# Replacements across a nanobody paratope against a Cytophagales lipoprotein

The target was a lipoprotein from Cytophagales, possibly represented by a single domain. The binder was a nanobody of 115 residues, numbered sequentially along the chain. Structures and binding outcomes alike were computed; none was measured.

Target sequence: MKFRLSYVFMVCILAAIVSCKKPNKTTDKPVVIKSLWQVDAKKSYASEEKVVIKFKNISPQALTIYDPLMVEVEQKLANEGSKTQWKKVRWLYCPCGASCPPPPRTMDIDQDQTKTFVWNKIEKWCDAQGKTAQQKATQGTYRLKLTYKNPKTSEREIHYQEFNIE

Starting nanobody: QVQLQESGGGLVQPGGSLRLSCAASGSISSILNMGWYRQPPGKQREWVATIYSSGSTYYADSVKGRFAISRDNAKNTVYLQMNDLKPEDTAVYYCNALGILDASWGQGTQVTVSS

Here is the predicted structure of the unmutated complex.
């Protein structure tokens, strides 16, 4: 009787633990771009959440991206007439006042490899005194600009990945 | 988030060698390059060497031919081999890792070159 009672208690404990878990919210479904990229991103990121955007090469060959350390993120501004205006998000490639390494012009992403963009939503720049200044990015609509080489034509192509910061 | 842990600093005589190590952990897939900066006494932090995910390496002019940066992808570790050390190489050496709009830094390791 002791072993069978023990098994019953074990089962009840496990069942109670499982039933107390909250389900996670659904994640946005990845988007396929021109049979080249599978993009995994949320439409919106909470104020305490980092921006995470993943680019998976789903093509049969390596894909080249341009200026991988100088990838632009832009914030949508109020319209000027019929035109949408965008402002570059400020960020520091190297410390203020330091000598800097030359940035890579390109990076290859092999078949089935994923490159991940992570942004903690902090802008950074060098102030007039040459010191690092920073501020939290404001709520609004943003886009990440991915520039890549079209593998068929060898021409530069741009994908904009829009997202919101709440 | 990427965490970086440096090791291998110390005291060495001029002409000597040291090898610095920097182990990366956390969000490794977000890293585009890793490298080394140094801060000499009383000076601003300056770039030393960088290795990109492609394997390409770059060096500041002051260390070319004496320092070599390398990577062990299996260990997620970057090394700085420092040869023919000079008193002006005395500094706190910082490892860094760069991603897109993200930078991580180690806490630094002291290198002192003195007779």
């Amino acid at each position: 009787m002791k072993f069978r009672l023990s098994y019953v208690f074990m089962v009840c404990i496990l069942a109670a633990i499982v039933s107390c878990k909250k389900p996670n919210k659904t994640t946005d479904k990845p988007v396929v771009i021109k049979s080249l990229w599978q993009v995994d991103a949320k439409k919106s990121y909470a104020s305490e959440e980092k921006v995470v955007i993943k680019f998976k090469n789903i093509s049969p060959q390596a894909l080249t991206i341009y200026d991988p350390l100088m990838v632009e993120v832009e914030q949508k501004l109020a319209n000027e007439g019929s035109k949408t205006q965008w402002k570059k998000v400020r960020w520091l490639y190297c410390p203020c006042g330091a000598s800097c390494p030359p940035p890579p012009r390109t990076m290859d992403i092999d078949q089935d490899q994923t490159k991940t963009f992570v942004w903690n939503k902090i802008e950074k720049w060098c102030d007039a005194q040459g010191k690092t200044a920073q501020q939290k990015a404001t709520q609004g609509t943003y886009r990440l600009k991915l520039t890549y080489k079209n593998p068929k034509t060898s021409e530069r192509e741009i994908h904009y990945q829009e997202f919101n910061i709440e | 988030q990427v965490q970086l842990q440096e090791s291998g600093g110390g005291l060495v005589q001029p002409g000597g060698s040291l090898r610095l190590s920097c182990a990366a952990s956390g969000s490794i897939s977000s890293i585009l390059n890793m490298g080394w900066y140094r801060q000499p006494p009383g000076k601003q932090r300056e770039w030393v060497a960088t290795i990109y995910s492609s394997g390409s390496t770059y060096y500041a002019d002051s260390v070319k031919g004496r320092f070599a940066i390398s990577r062990d992808n299996a260990k997620n570790t970057v090394y700085l081999q420092m040869n023919d050390l000079k008193p002006e190489d005395t500094a706190v050496y910082y490892c860094n890792a760069l991603g897109i709009l993200d930078a991580s830094w180690g806490q630094g390791t002291q290198v002192t070159v003195s007779s």

In the modelled complex, the third loop (CDR3) lay on a largely hydrophobic surface. Binder Leu98 packed on target Leu69 and Tyr93, Ile100 on Val71 and Phe117, and Leu101 on Val73, Trp91, Phe117 and Trp119. In CDR1, Leu32 packed on Pro68, Leu69, Met107 and Lys115, while Ser29 hydrogen-bonded to Thr116. CDR2 residues Tyr52 and Tyr58 met the target's proline-rich loop, as did framework Trp47. Framework Gln1 hydrogen-bonded to target Lys50. Each round below was compared with the current lead, which at first was this design.

## 1. Ile31→Val

The first replacement, in CDR1, was predicted to bind about as well as the current lead, which stayed unchanged. Ile31 had only grazed target Lys115, and Val31 did the same. Both side chains are hydrophobic and similar in size, so a small effect was plausible.

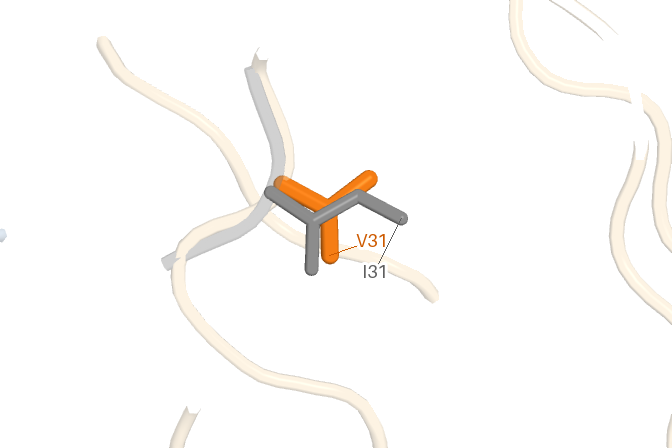
Close-up of Ile31→Val, with the old side chain in gray and the new one in orange; no target residue (these would be blue) is close enough to be drawn. In every panel, a dashed line is a polar contact in that particular model; only those that persist from model to model count as bonds in the text.

## 2. Asn33→Arg

Arg33, also in CDR1, was predicted to bind worse, and the lead was kept. Asn33 had made only slight contact with target Leu69. Arg33 packed on Leu69 and Tyr93 and hydrogen-bonded to Tyr93, including its backbone; binder Tyr52 also gained contacts with these two residues. The added contacts therefore do not explain the decline. One possible reason is the cost of placing a charge against a partly hydrophobic surface.

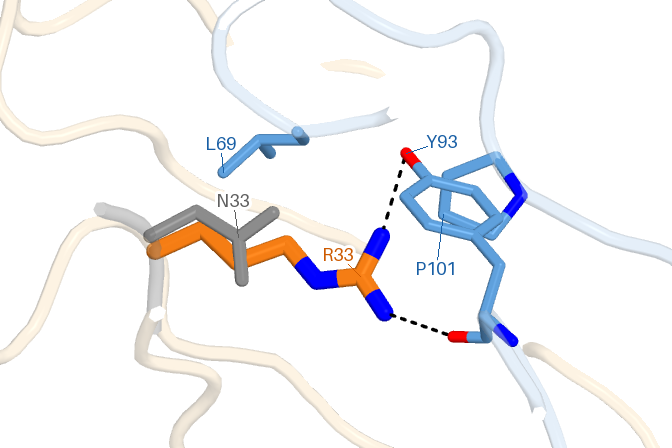
Close-up of Asn33→Arg with target Leu69, Tyr93 and Pro101.

## 3. Ile100→Ala

With this CDR3 replacement, predicted binding was about the same, so Ile100 remained in the lead. Although Ala is much smaller, Ala100 still packed on target Val71 and Phe117. The extra bulk of Ile apparently contributed little here.

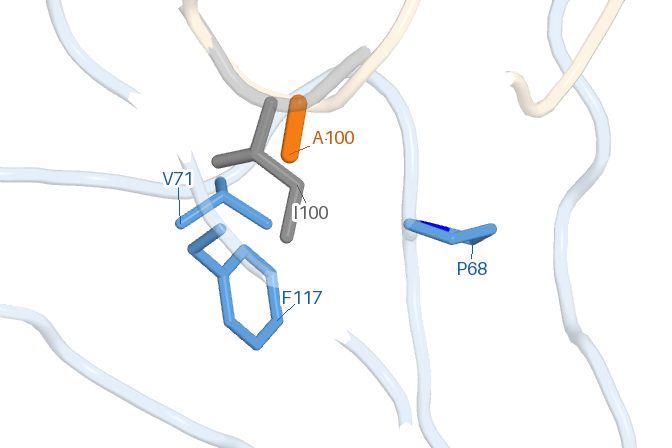
Close-up of Ile100→Ala with target Pro68, Val71 and Phe117.

## 4. Tyr58→Arg + Leu98→Phe

This pair was predicted to bind worse and was not carried forward. In the lead, Tyr58 in CDR2 packed on target Pro102, and Leu98 in CDR3 packed on Leu69 and Tyr93. Neither new side chain could be placed reliably in the model, so their contacts offer no explanation, and the two effects cannot be separated.

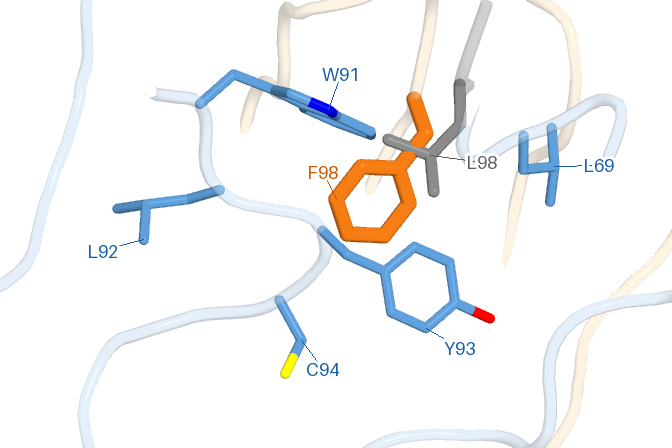
Close-up of Leu98→Phe with target Leu69, Trp91, Leu92, Tyr93 and Cys94.

## 5. Thr50→Ala + Gly99→Ala

Together, these replacements left predicted binding about the same, and the lead did not change. Thr50 in CDR2 sat at the edge of target Pro101, and Ala50 kept that slight contact. Gly99 in CDR3 had lightly touched Leu69 and Trp91; Ala99 touched only Trp91. Binder Leu32 also lost its packing on Pro68. The added methyl group at position 99 was probably small enough to fit.

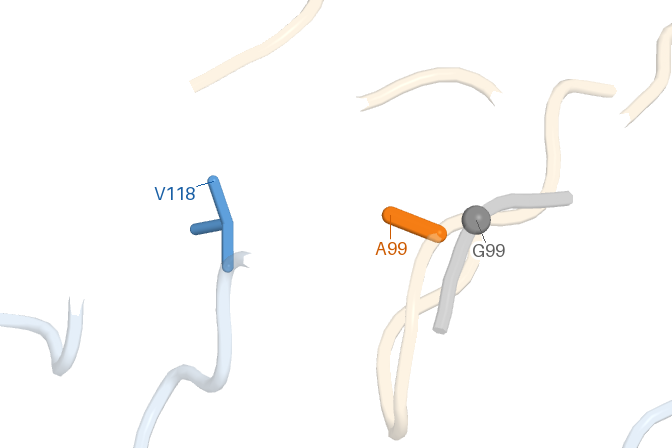
Close-up of Gly99→Ala with target Val118.

## 6. Ser29→Asp + Asp102→Gln

The pair was predicted to bind better and became the current lead. The contacts do not show why: Ser29 had hydrogen-bonded to target Thr116, whereas Asp29 made only slight contact with it. In CDR3, Asp102 and Gln102 both lay lightly against Trp91 and Val118. As the replacements came together, neither can be credited alone.

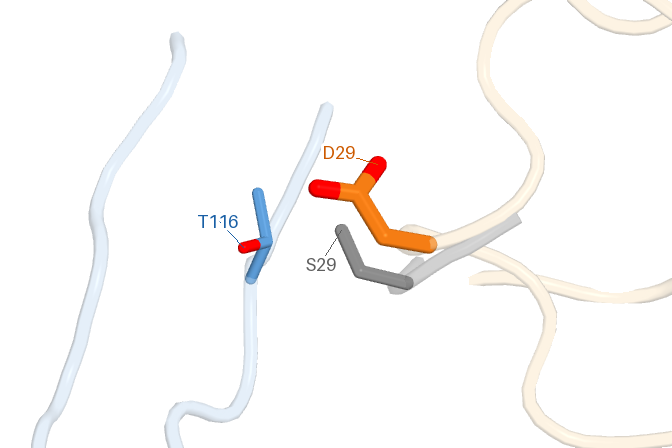
Close-up of Ser29→Asp with target Thr116.

## 7. Ile100→Trp

Trp100 was predicted to bind better than the new lead and took its place, with Asp29 and Gln102 retained. Where Ile100 had packed on target Val71 and Phe117, Trp100 also reached Phe55, Thr116 and Leu146, and its side chain hydrogen-bonded to the backbone of Pro68. Nearby, the backbones of Asp29 and Ile31 gained hydrogen bonds to Thr116 and Lys115, although Leu32 lost its packing on Lys115. The likely reason is the large aromatic surface of Trp, which covered more of this hydrophobic patch.

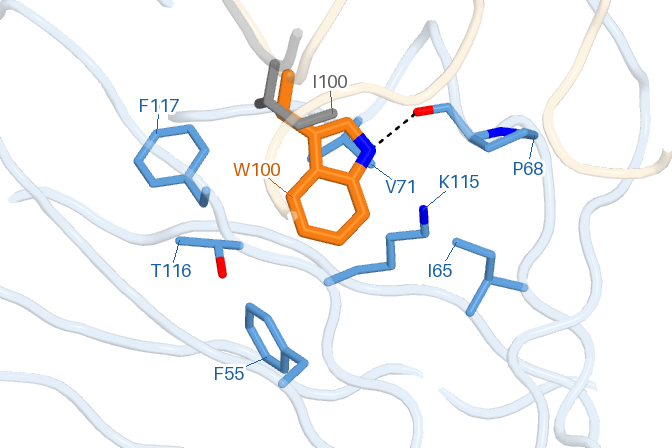
Close-up of Ile100→Trp with target Phe55, Ile65, Pro68, Val71, Lys115, Thr116 and Phe117.

## 8. Leu101→Lys + Gln102→Glu

Predicted binding was about the same with this CDR3 pair, and the lead was kept. Leu101 had packed on target Val73, Val89, Trp91, Phe117 and Trp119. Lys101 kept all of these but Val89 and hydrogen-bonded to the backbone of Val71. Glu102 still packed on Val118 and formed a salt bridge with Lys50, but Gln1 lost its hydrogen bond to that same lysine. These gains and losses may have offset one another.

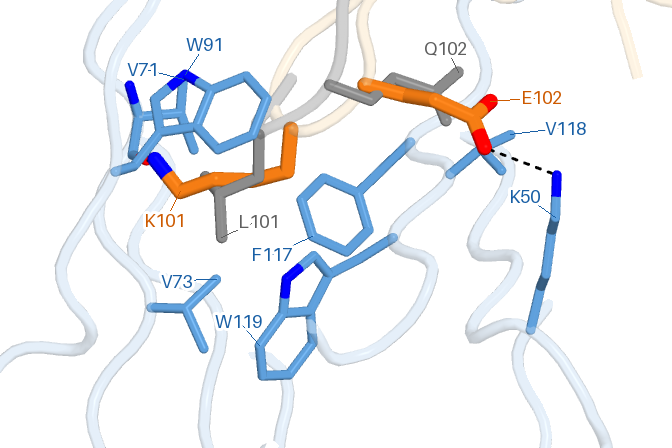
Close-up of Leu101→Lys and Gln102→Glu with target Lys50, Val71, Val73, Trp91, Phe117, Val118 and Trp119.

## 9. Asp29→Asn + Tyr52→Gln

This combination, too, was predicted to bind about as well as the lead, which stood. Asn29 preserved the backbone-to-backbone hydrogen bond with target Thr116. In CDR2, Tyr52 had packed on Pro104 and hydrogen-bonded to the backbone of Pro102; Gln52 kept only the packing. The unchanged outcome suggests that the lost hydrogen bond carried little weight, unless Asn29 compensated for it.

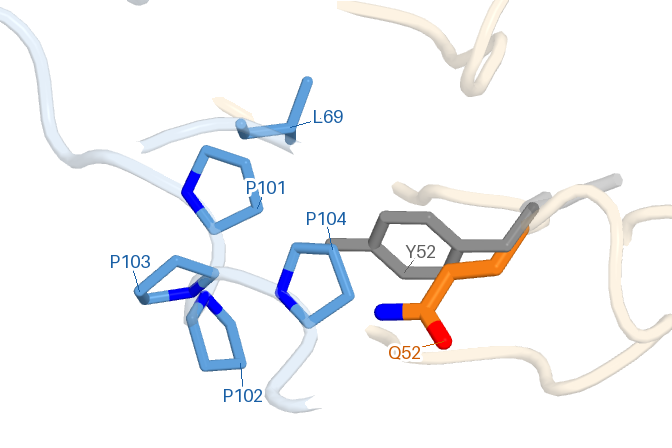
Close-up of Tyr52→Gln with target Leu69, Pro101, Pro102, Pro103 and Pro104.

## 10. Asp29→Glu + Ile31→Ser

Both CDR1 replacements together were predicted to bind worse, and the lead was retained. Glu29 made no steady contact, losing the backbone hydrogen bond to target Thr116. Ser31 lost the one to Lys115 and only brushed that residue. Gln1 also released Lys50, and Trp100 no longer packed on Thr116. Loss of this anchoring probably contributed, though the share of each replacement is unknown.

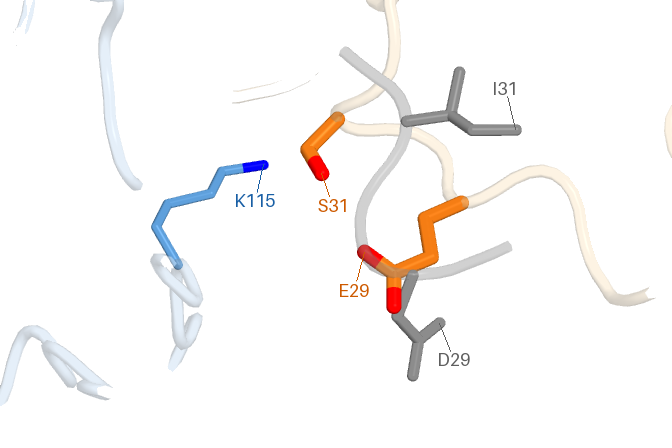
Close-up of Asp29→Glu and Ile31→Ser near target Lys115, with the old binder laid onto the new pose.

## 11. Leu98→Ala + Trp100→Phe

The outcome for this CDR3 pair was worse predicted binding, so Leu98 and Trp100 stayed. Ala98 lost the packing on target Tyr93 and kept only slight contact with Leu69. Phe100 gained packing on Ile65 and Pro68 but lost Phe55, Leu146 and the hydrogen bond to the Pro68 backbone. Gln102 gained contacts with Asn120, without a net benefit. Both new side chains are smaller, and Phe cannot hydrogen-bond through its side chain, which may account for the decline.

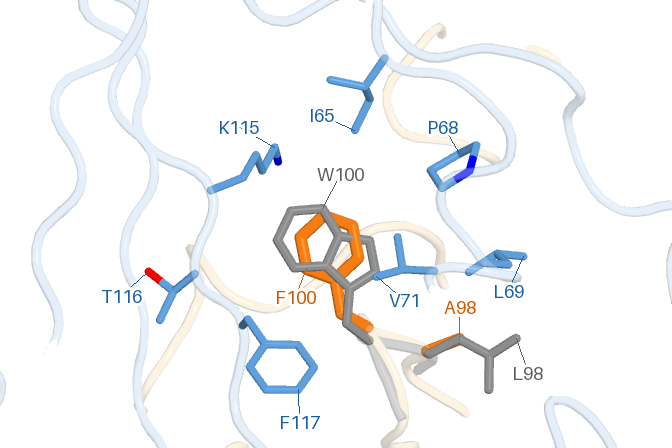
Close-up of Trp100→Phe and Leu98→Ala with target Ile65, Pro68, Leu69, Val71, Lys115, Thr116 and Phe117.

## 12. Gly99→Val

Val99 was predicted to bind worse, and Gly99 was kept. The residue itself still touched target Trp91 lightly and now Val118 as well. Elsewhere, however, Asp29 and Ile31 lost their backbone hydrogen bonds to Thr116 and Lys115, and Gln1 lost its bond to Lys50. New contacts from Thr50, Trp100 and Gln102 did not make up for this. The bulk of Val, in place of a residue with no side chain, may have disturbed the fit.

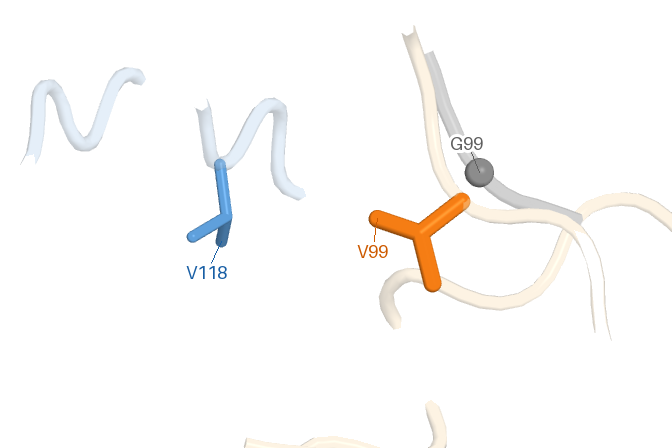
Close-up of Gly99→Val with target Val118.

## 13. Asp29→Asn + Leu101→Thr

Here the prediction was again worse binding, and the lead was unchanged. Asn29 kept its backbone hydrogen bond to target Thr116. Thr101 packed only on Trp91 and Phe117, giving up Val73, Val89 and Trp119, and Gln1 lost Lys50. The shorter, more polar Thr probably filled the hydrophobic site less well, although the replacements were not tested separately.

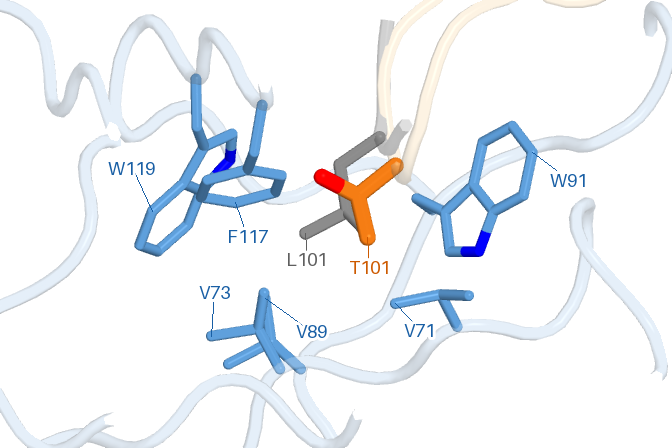
Close-up of Leu101→Thr with target Val71, Val73, Val89, Trp91, Phe117 and Trp119.

## 14. Asp29→His + Leu32→Trp

This CDR1 pair was predicted to bind worse and was set aside. His29 packed on target Thr116 but no longer made the backbone hydrogen bond. Trp32 packed on Pro68 and Lys115 as well as Leu69 and Met107, which Leu32 had already covered. Trp100, meanwhile, lost Thr116. More contact at position 32 did not bring better predicted binding; crowding by two larger side chains is a possible reason.

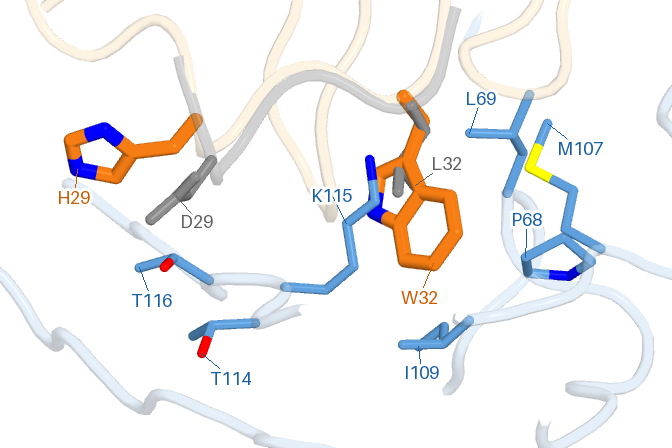
Close-up of Leu32→Trp and Asp29→His with target Pro68, Leu69, Met107, Ile109, Thr114, Lys115 and Thr116.

## 15. Tyr52→Phe + Gly99→Phe

The pair was predicted to bind far worse, and the lead remained in place. Phe52 packed on target Leu69 and Pro104 but lost the hydrogen bond to the Pro102 backbone. Phe99 touched Trp91 only lightly, as Gly99 had. The hydrogen bonds from Gln1, Asp29 and Ile31 to Lys50, Thr116 and Lys115 all disappeared. The large side chain at position 99 may have displaced the surrounding loops, but the pair leaves this unproven.

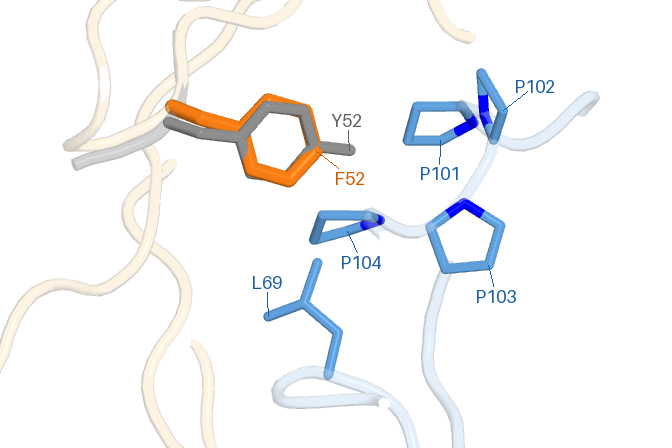
Close-up of Tyr52→Phe with target Leu69, Pro101, Pro102, Pro103 and Pro104.

## The final design and what the target favors

The final lead carried Ser29→Asp, Ile100→Trp and Asp102→Gln, and was predicted to bind far better than the starting design. Confidence in its modelled interface was moderate.

Final nanobody: QVQLQESGGGLVQPGGSLRLSCAASGSIDSILNMGWYRQPPGKQREWVATIYSSGSTYYADSVKGRFAISRDNAKNTVYLQMNDLKPEDTAVYYCNALGWLQASWGQGTQVTVSS

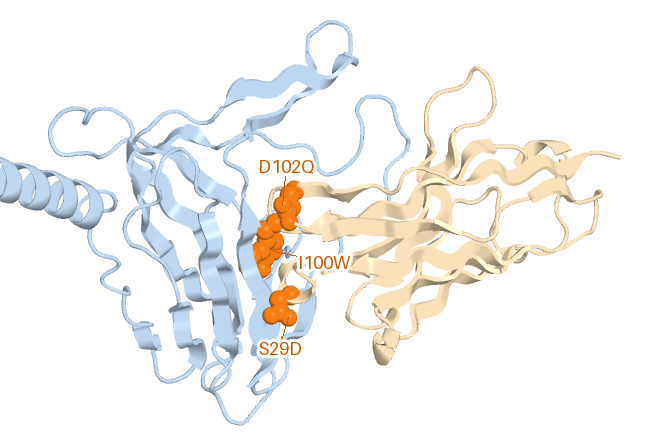
The whole final complex, with the target in pale blue, the binder in pale orange and the side chains that differ from the start as orange spheres.

The predictions favored a hydrophobic CDR3 centered on position 100. Trp was the best residue tried there, covering target Phe55, Val71, Thr116, Phe117 and Leu146; Ile and Ala were about equal to each other in the earlier background, and Phe fared worse alongside Leu98→Ala. At position 101, a long side chain seemed preferable: Leu served well and Lys was tolerated alongside Glu102, whereas Thr coincided with a decline. Leu98 is best kept, since both pairs that replaced it did worse.

Position 99 appeared to need a very small residue. Ala was tolerated in a pair, Val alone was worse, and Phe belonged to the pair with the largest loss.

In CDR1, the predictions favored Asp29, with Asn a possible alternative, and a hydrophobic residue at position 31, where Val matched Ile in the starting design. Arg33 is best avoided, and Trp32 showed no benefit in its pair. In CDR2, Tyr52 met the proline-rich loop, but its hydrogen bond was not clearly essential, because Gln was tolerated alongside Asn29. Tyr58 remains a cautious choice, its only replacement having been tested in a losing pair. Overall, added contacts were not a reliable guide: several designs gained them and were still predicted to bind worse.